# Substitutions in an antibody Fv against an Amborella helical protein

The starting design is an antibody Fv set against the helices and loops of a bifunctional inhibitor/plant lipid transfer protein/seed storage helical domain-containing protein from Amborella trichopoda.

Target: MAQIRVSGLAILAMVVLSAYETDAQLLLCAQVNIYLLPCRASILDSNILPTSICCSSLQALATLSLGPPDRRKECCQCCKNYLLSLNILVALNLFNQCNCNPGFPFDPNFDCNSL

Starting design: VH: EVQLVQSGAEVKKPGASVKVSCKASGYNSTKYYMHWVRQAPGQGLEWIGYIAVSNGYTTYRRKFQGRVTMTADTSTSTVYMELSSLRSEDTAVYYCARENLEHIALDYWGQGTLVTVSS VL: DVQVTQSPSSLSASVGDRVTITCRSSQSLLPLDNIYLLSWYLHKPGKAPQLLIYEASNRASGVPDRFSGSGSGTDFTLTISSLQPEDFATYYCQQSLFDPFTFGQGTKVEIK

A model of the two together, with the target as the first chain:
């Protein structure tokens, strides 16, 4: 199976406008992944309490998500993709542990379209 | 005192595999991951990947995907990196390095293990 | 992948000189609560690399005051205020914000 990385120039140039919208979503998820990076240990092992930089980063995620503009749906999808990429299939309590509220649960099974 | 002690130098033929060990002491692994970094002769440092020691999760740089395997034995506080299908360009000094997860930086390094691949 | 490029690739200096090494990232290293995830390492042949600076500007434990780091966004600097004999080495920057983590190509600091 080929691994596709959308930040490169390997995309077929058949639908330029569609590629533009895809790039904007990929940039948002790259930023969300940056905010999740310091939380890797707590995401991968629920017995590990989040560090101070993890919780600070999640406050930044909450600010990005709540807006303005409201990005909850898009950030929710980015977080689901992140959890699924790590094979995390259950909800995590990390947002509550850090007293942050991005406007959606940290749950790979949550319907982000409901936002 | 934090120490990372690696296994000794290896000489291998092309197509073989090598498994390098890194024994950790002097700290609790809860807030730390183990990285592997190599330096080929005359080259800079090249990041290979890491293992989350507590649960075995691994991330590898794309160029090594499929050839590298990292494992941990928590009973001996030892991490291993195995590199298969060796080529001459895999000749390098291989380092294990501990990531401090609070600072996201490699704060302690092993002494290095020279792996030489020659026909 | 996010590239980090060091300048210069090598330099010659005398004991007591002020040395400045730059590291430029191909993408902005966005701050995490005013913290930039860029590190500096010192590496001498036959020895393990040594962490000098983490979070762009914080000295690691035991690192002398003559080492300092600064920068933001795409441009970062390691400064050695007064070069000592033990400072002749190769220096590497590393970004740890984007997967994969990447090192600069290195800057070799040689005695004049």
């Amino acid at each position: 199976m080929a691994q596709i990385r959308v930040s490169g120039l390997a995309i077929l140039a058949m639908v330029v406008l569609s590629a533009y919208e895809t790039d904007a979503q990929l940039l948002l998820c790259a930023q969300v992944n940056i905010y999740l990076l310091p939380c890797r240990a707590s995401i991968l092992d629920s017995n590990i309490l989040p560090t101070s930089i993890c919780c600070s980063s999640l406050q930044a995620l909450a600010t990005l998500s709540l807006g303005p503009p409201d990005r909850r749906k898009e950030c929710c999808q980015c977080c689901k993709n992140y959890l699924l990429s790590l094979n995390i299939l259950v909800a995590l309590n990390l947002f509550n542990q850090c007293n942050c509220n991005p406007g959606f649960p940290f749950d790979p099974n949550f319907d982000c379209n409901s936002l | 005192e934090v120490q990372l002690v690696q296994s000794g130098a290896e000489v291998k033929k092309p197509g073989a595999s090598v498994k390098v060990s890194c024994k950790a002491s002097g700290y609790n692994s809860t807030k730390y991951y183990m990285h592997w970094v190599r330096q080929a002769p005359g080259q800079g440092l090249e990041w290979i990947g890491y293992i989350a020691v507590s649960n075995g999760y691994t991330t590898y740089r794309r160029k090594f995907q499929g050839r590298v395997t990292m494992t941990a034995d928590t009973s001996t506080s030892t991490v291993y990196m195995e590199l298969s299908s060796l080529r001459s360009e895999d000749t390098a000094v291989y380092y294990c390095a501990r990531e401090n997860l609070e600072h996201i930086a490699l704060d302690y390094w092993g002494q290095g293990t020279l792996v030489t691949v020659s026909s | 992948d996010v590239q980090v490029t060091q300048s210069p690739s090598s330099l010659s200096a005398s004991v007591g000189d002020r040395v400045t090494i730059t590291c430029r990232s191909s993408q902005s290293l966005l701050p995490l609560d005013n913290i930039y995830l860029l590190s500096w390492y010192l590496h001498k042949p036959g020895k393990a690399p040594q962490l000098l600076i983490y979070e762009a500007s914080n000295r690691a434990s035991g690192v002398p005051d003559r080492f300092s780091g600064s920068g933001s966004g795409t441009d970062f600097t390691l400064t050695i205020s007064s070069l000592q004999p033990e400072d002749f080495a190769t220096y590497y920057c590393q970004q740890s914000l984007f997967d994969p983590f990447t090192f600069g190509q290195g800057t070799k600091v040689e005695i004049k």

HC and LC mark the binder's heavy and light chains, each numbered sequentially. All structures and binding effects here are computed from a model's assessment of the interface, and none is measured.

The heavy chain surrounds target R40: HC E99 forms a salt bridge with it, HC Y50 adds a hydrogen bond, and HC Y33 lies alongside. HC Y57 covers target L44 and L86, while HC E102 reaches target T51 and S52. The light chain's first and third binding loops, CDR-L1 and CDR-L3, meet a helical surface that includes target I34, Y35, P38 and I53. Each trial alters the parent, meaning the best design so far, and is compared with it.

Trial 1. LC L32V shortens a CDR-L1 leucine that rests against target Y35 and P38. Predicted binding is essentially unchanged, and the parent stays. The valine sits against target S56 and S57 instead, apparently trading one small patch for another of similar value.

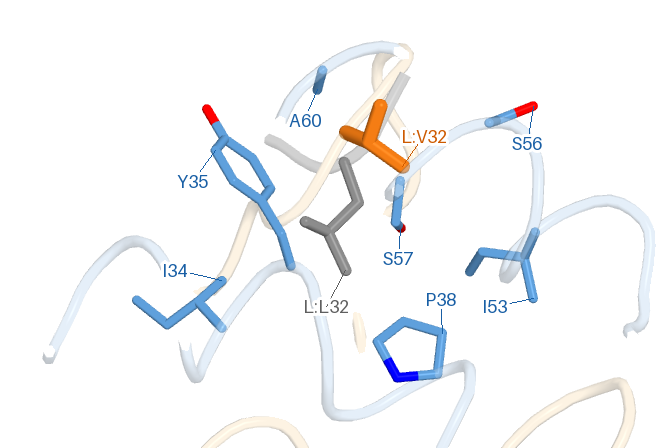
LC L32V near target Y35, P38, S56 and S57, with the old side chain gray, the new one orange and target residues blue. The close-ups each come from a single predicted structure, whose polar contacts are dashed; the text follows the consensus of the predictions, so the two can differ.

Trial 2. HC N55D puts a charge on a CDR-H2 residue that hydrogen-bonds to the backbone of target L44. With predicted binding about the same, the substitution is set aside. Aspartate lacks the amide hydrogen-bond donor and only grazes target L44 and D45, which suggests that the original bond contributes little.

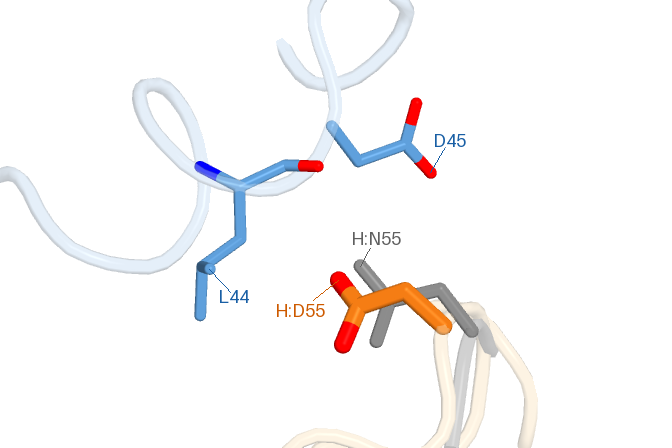
HC N55D beside target L44 and D45.

Trial 3. LC P31L replaces a CDR-L1 proline that has no stable contact with the target. Predicted binding is greatly improved, and this variant becomes the parent. The leucine reaches target I34, P38 and I53, and covering that nonpolar cluster is the likely source of the gain. Neighboring LC L32 gives up target P38 and meets target S56, while HC E102 gains a hydrogen bond to the backbone of target I53.

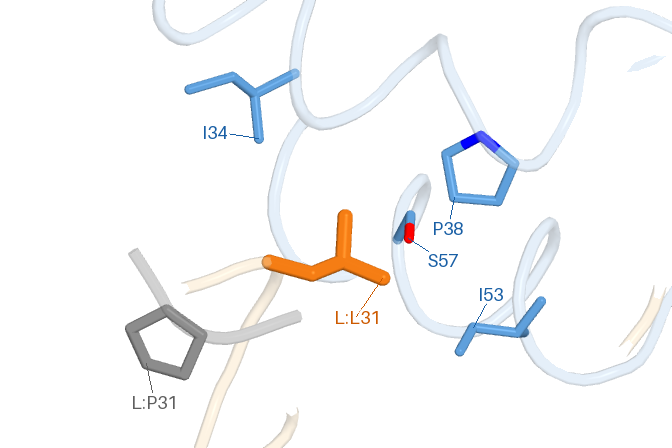
LC P31L with target I34, P38, I53 and S57.

Trial 4. HC S54T and HC E99D come together. The serine hydrogen-bonds to target D45, and the CDR-H3 glutamate pairs with target R40. Predicted binding is sharply reduced, so neither is kept. Both interactions survive, but HC Y50 loses its hydrogen bond to target R40. The shorter aspartate may disturb the arrangement around the arginine, although the threonine's extra methyl group could also be responsible.

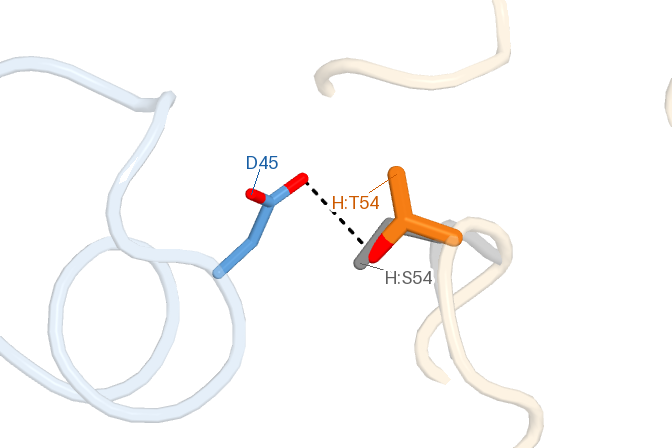
HC S54T beside target D45, with the old binder laid onto the new pose.

Trial 5. HC Y57G removes the ring covering target L44 and L86, and LC L97K puts a charge where leucine touches target I34. The pair greatly reduces predicted binding and is dropped. The binder shifts on the target, the glycine merely brushes target S85, and hydrogen bonds to target R40 and D45 disappear. The lysine still reaches target I34. Lost ring packing is a plausible cause, but its effect cannot be separated from that of the lysine.

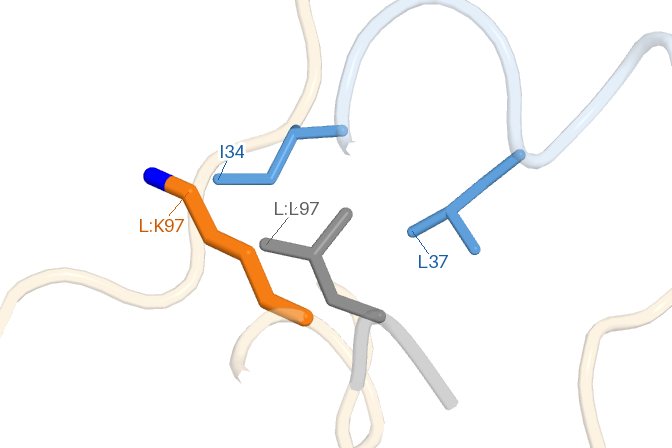
LC L97K near target I34 and L37.

Trial 6. HC E99Y exchanges the salt-bridge partner of target R40 for a neutral aromatic residue. Predicted binding is strongly reduced, and the glutamate stays. The tyrosine finds no lasting contact, and HC Y33 loses its contact with target R40. A light-chain residue, LC D99, now pairs with the arginine without making up the loss, so the placement of the negative charge probably matters.

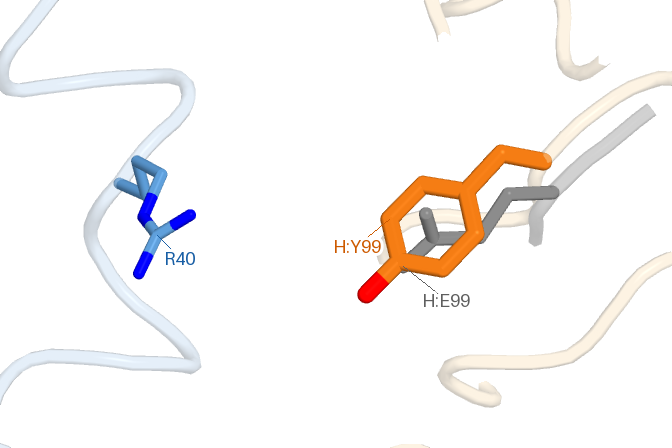
HC E99Y and target R40.

Trial 7. HC H35R changes a CDR-H1 histidine that makes no consistent target contact. Predicted binding is reduced, leaving the parent in place. The new arginine lies close to target R40, where repulsion between the positive charges is the likely penalty. A position outside the contact surface can still matter once its side chain is longer and charged.

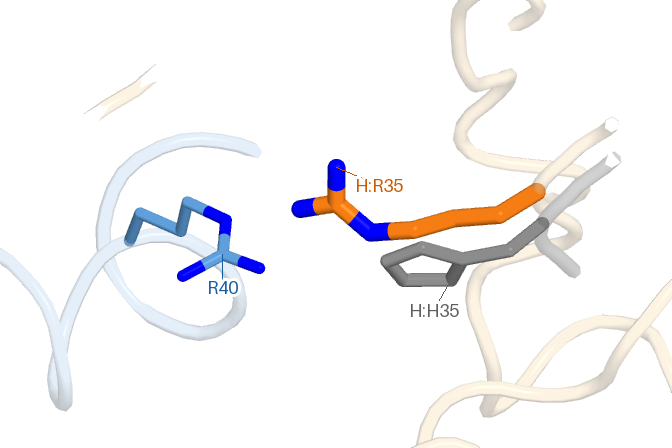
HC H35R and target R40.

Trial 8. HC A52L enlarges a CDR-H2 alanine that has no regular contact with the target. This improves predicted binding and is carried forward. The leucine meets target A41, L44 and I48, probably filling a nonpolar space that alanine leaves open. Elsewhere, HC K31 gains a hydrogen bond to the backbone of target N47, and HC L101 settles against target A41.

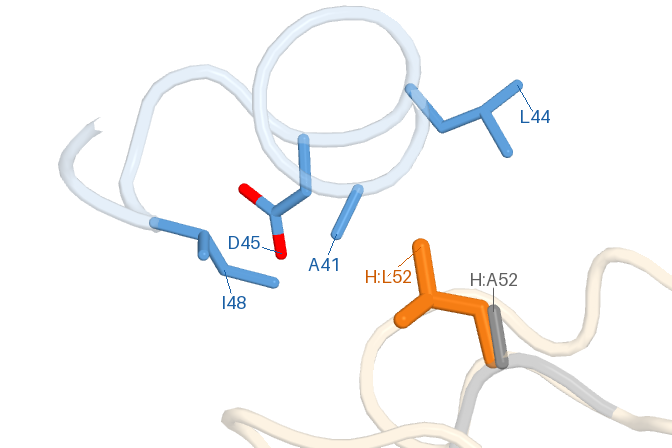
HC A52L with target A41, L44, D45 and I48.

Trial 9. LC L32G removes a side chain lying against target S56 and S57, while LC L37W enlarges one that just skims target L37. Together they leave predicted binding much reduced, and both are discarded. The glycine hardly reaches target Y35, the tryptophan contacts target I53, and HC E102 loses its backbone hydrogen bonds to target S52 and I53, though it gains other contacts nearby. The bulky ring may displace CDR-H3, or the glycine may loosen CDR-L1.

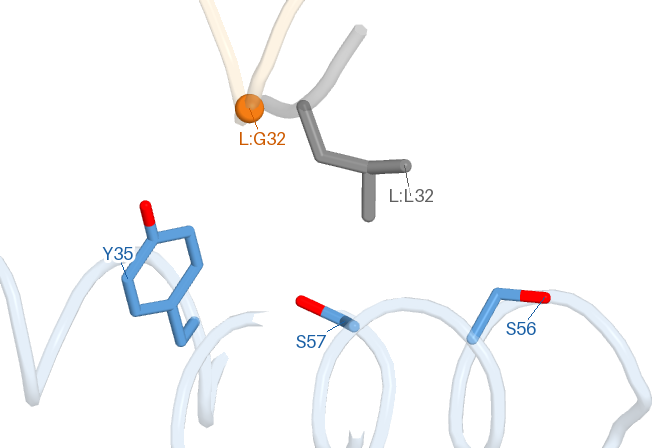
LC L32G near target Y35, S56 and S57.

Trial 10. HC Y33F is paired with LC F101W. The tyrosine lies across target R40, A41 and L44 and hydrogen-bonds to the backbone of that alanine, whereas LC F101 has only glancing contact with target R40. Predicted binding is improved, and both substitutions enter the parent. HC F33 keeps the ring contacts without the hydrogen bond, and LC W101 remains marginal. HC I104 gains contact with target L37, while HC L52 loses target A41. These contacts do not clearly explain the gain, and neither substitution can take the credit alone.

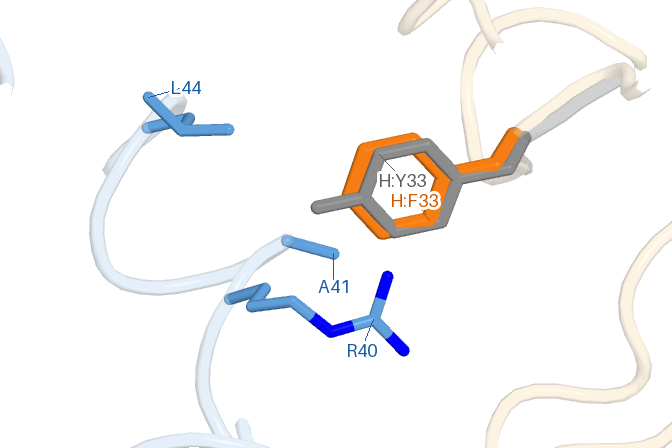
HC Y33F with target R40, A41 and L44.

Trial 11. HC Y57F takes the hydroxyl off the ring covering target L44 and L86. No appreciable change in predicted binding follows, so the tyrosine remains. Phenylalanine covers the same residues, suggesting that the ring is the useful part.

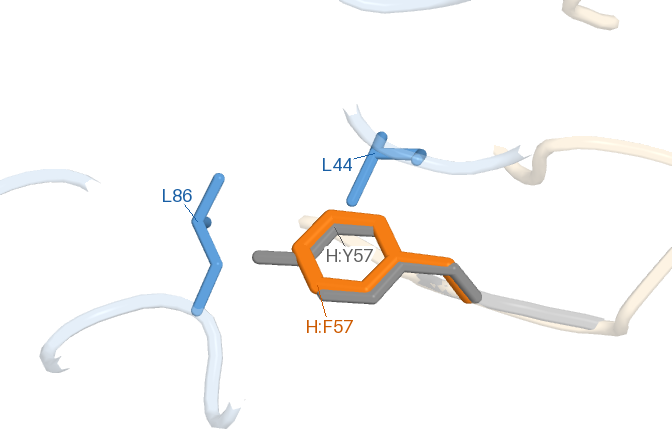
HC Y57F beside target L44 and L86.

Trial 12. LC L31H places a polar ring where leucine contacts target I34, P38 and I53. Predicted binding holds about level, and leucine is retained. Histidine preserves those contacts and adds hydrogen bonds to target S57 and the backbone of target I34. Filling this site seems to matter more than being strictly nonpolar, and the new bonds may only repay the cost of removing water from the ring.

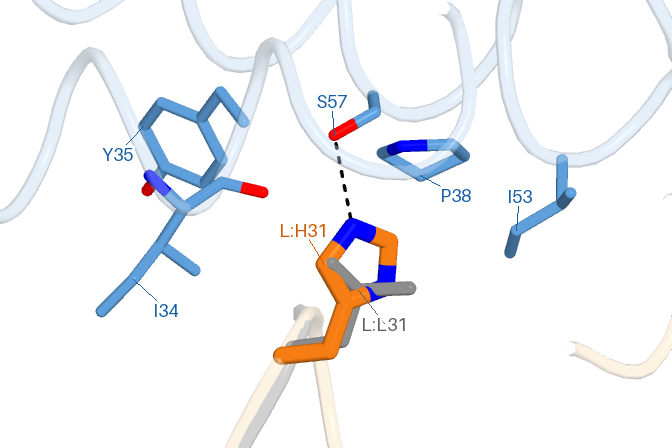
LC L31H with target I34, P38, I53 and S57.

Trial 13. LC L32I moves the branch point of a side chain that now touches target S57. The parent stays, as predicted binding is effectively unchanged. Isoleucine spreads over target Y35, I53, S56 and S57, a reminder that broader contact need not bring a benefit.

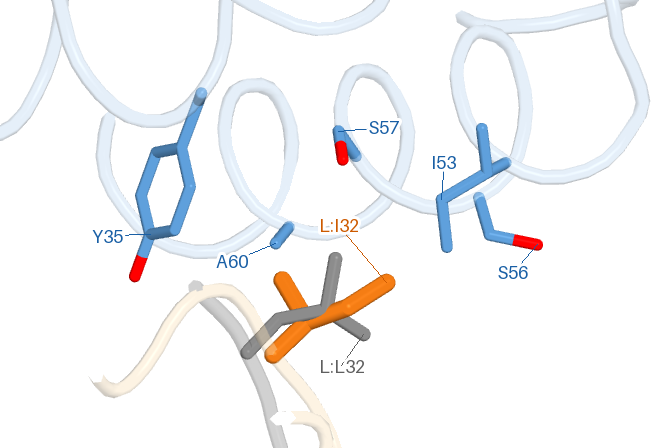
LC L32I near target Y35, I53, S56 and S57.

Trial 14. LC F98Y adds a hydroxyl to a CDR-L3 ring resting on target I34. Predicted binding is much the same, and the substitution is not kept. The contact persists, and the hydroxyl appears to find no partner on the target.

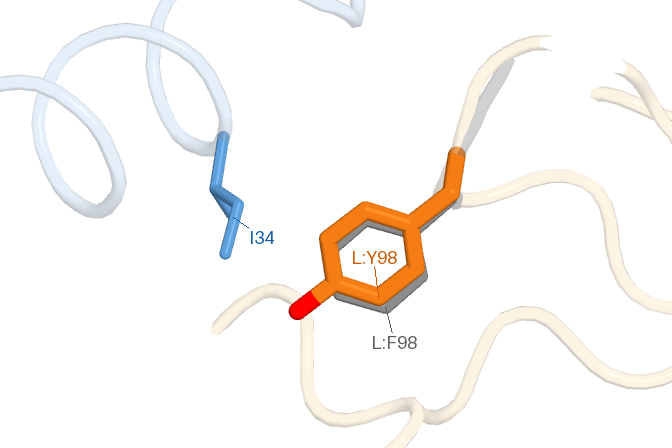
LC F98Y beside target I34.

Trial 15. LC L32S swaps the leucine next to target S57 for a small polar residue. This leaves predicted binding about where it was, and the parent stands. Serine touches target Y35, while HC I104 takes over from HC E102 against target I53. Since valine, isoleucine and serine all serve, LC position 32 probably contributes little through any particular side chain.

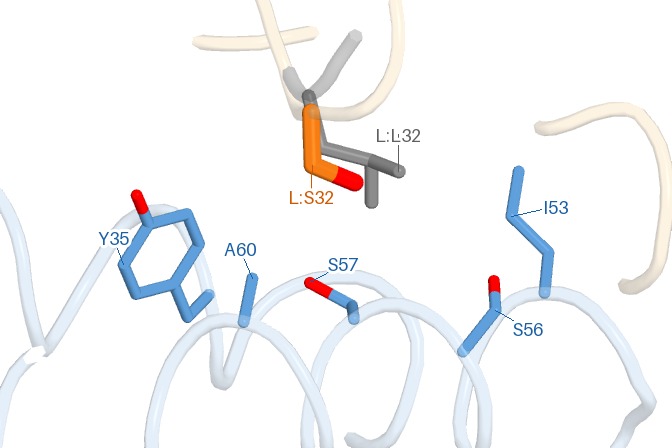
LC L32S near target Y35, I53, S56 and S57.

Trial 16. LC L97H replaces the CDR-L3 leucine that leans on target I34. Predicted binding is roughly unchanged, so leucine stays. Histidine maintains the contact, though LC F98 loses its own with target I34, suggesting that this part of the interface tolerates some rearrangement.

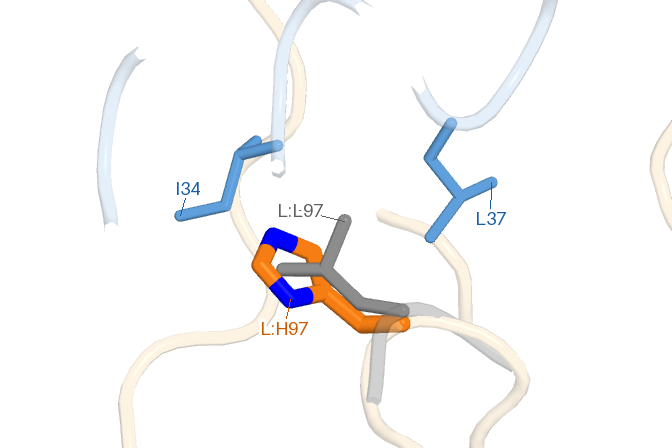
LC L97H near target I34 and L37.

The best design overall is the parent from trial 10, carrying LC P31L, HC A52L, HC Y33F and LC F101W. Its predicted binding is greatly improved over the start, and its interface is modelled with confidence.

Final design: VH: EVQLVQSGAEVKKPGASVKVSCKASGYNSTKYFMHWVRQAPGQGLEWIGYILVSNGYTTYRRKFQGRVTMTADTSTSTVYMELSSLRSEDTAVYYCARENLEHIALDYWGQGTLVTVSS VL: DVQVTQSPSSLSASVGDRVTITCRSSQSLLLLDNIYLLSWYLHKPGKAPQLLIYEASNRASGVPDRFSGSGSGTDFTLTISSLQPEDFATYYCQQSLFDPWTFGQGTKVEIK

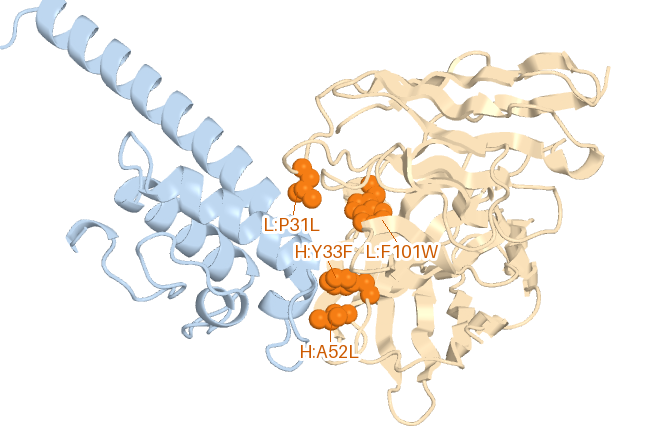
The whole final complex, with the target pale blue, the binder pale orange and side chains that differ from the start as orange spheres.

The predictions favor a binder that covers two nonpolar patches on this target and complements the arginine between them. At target I34, P38 and I53, they favor a side chain at LC position 31 that fills the site, with leucine and histidine performing alike. Around target A41, L44 and L86, they favor leucine at HC position 52 and aromatic rings at HC positions 33 and 57. The ring hydroxyls appear dispensable, although HC F33 is assessed only together with LC W101. Target R40 is best served by glutamate at HC position 99, and the preferred design also keeps HC E102 bonded to the backbone of target S52 and I53.

LC positions 32, 97 and 98 allow some variation. The predictions argue against replacing HC E99 with a bulky neutral residue or bringing a positive charge near target R40. They also disfavor HC S54T with HC E99D, HC Y57G with LC L97K, and LC L32G with LC L37W, without showing which member of each pair is responsible.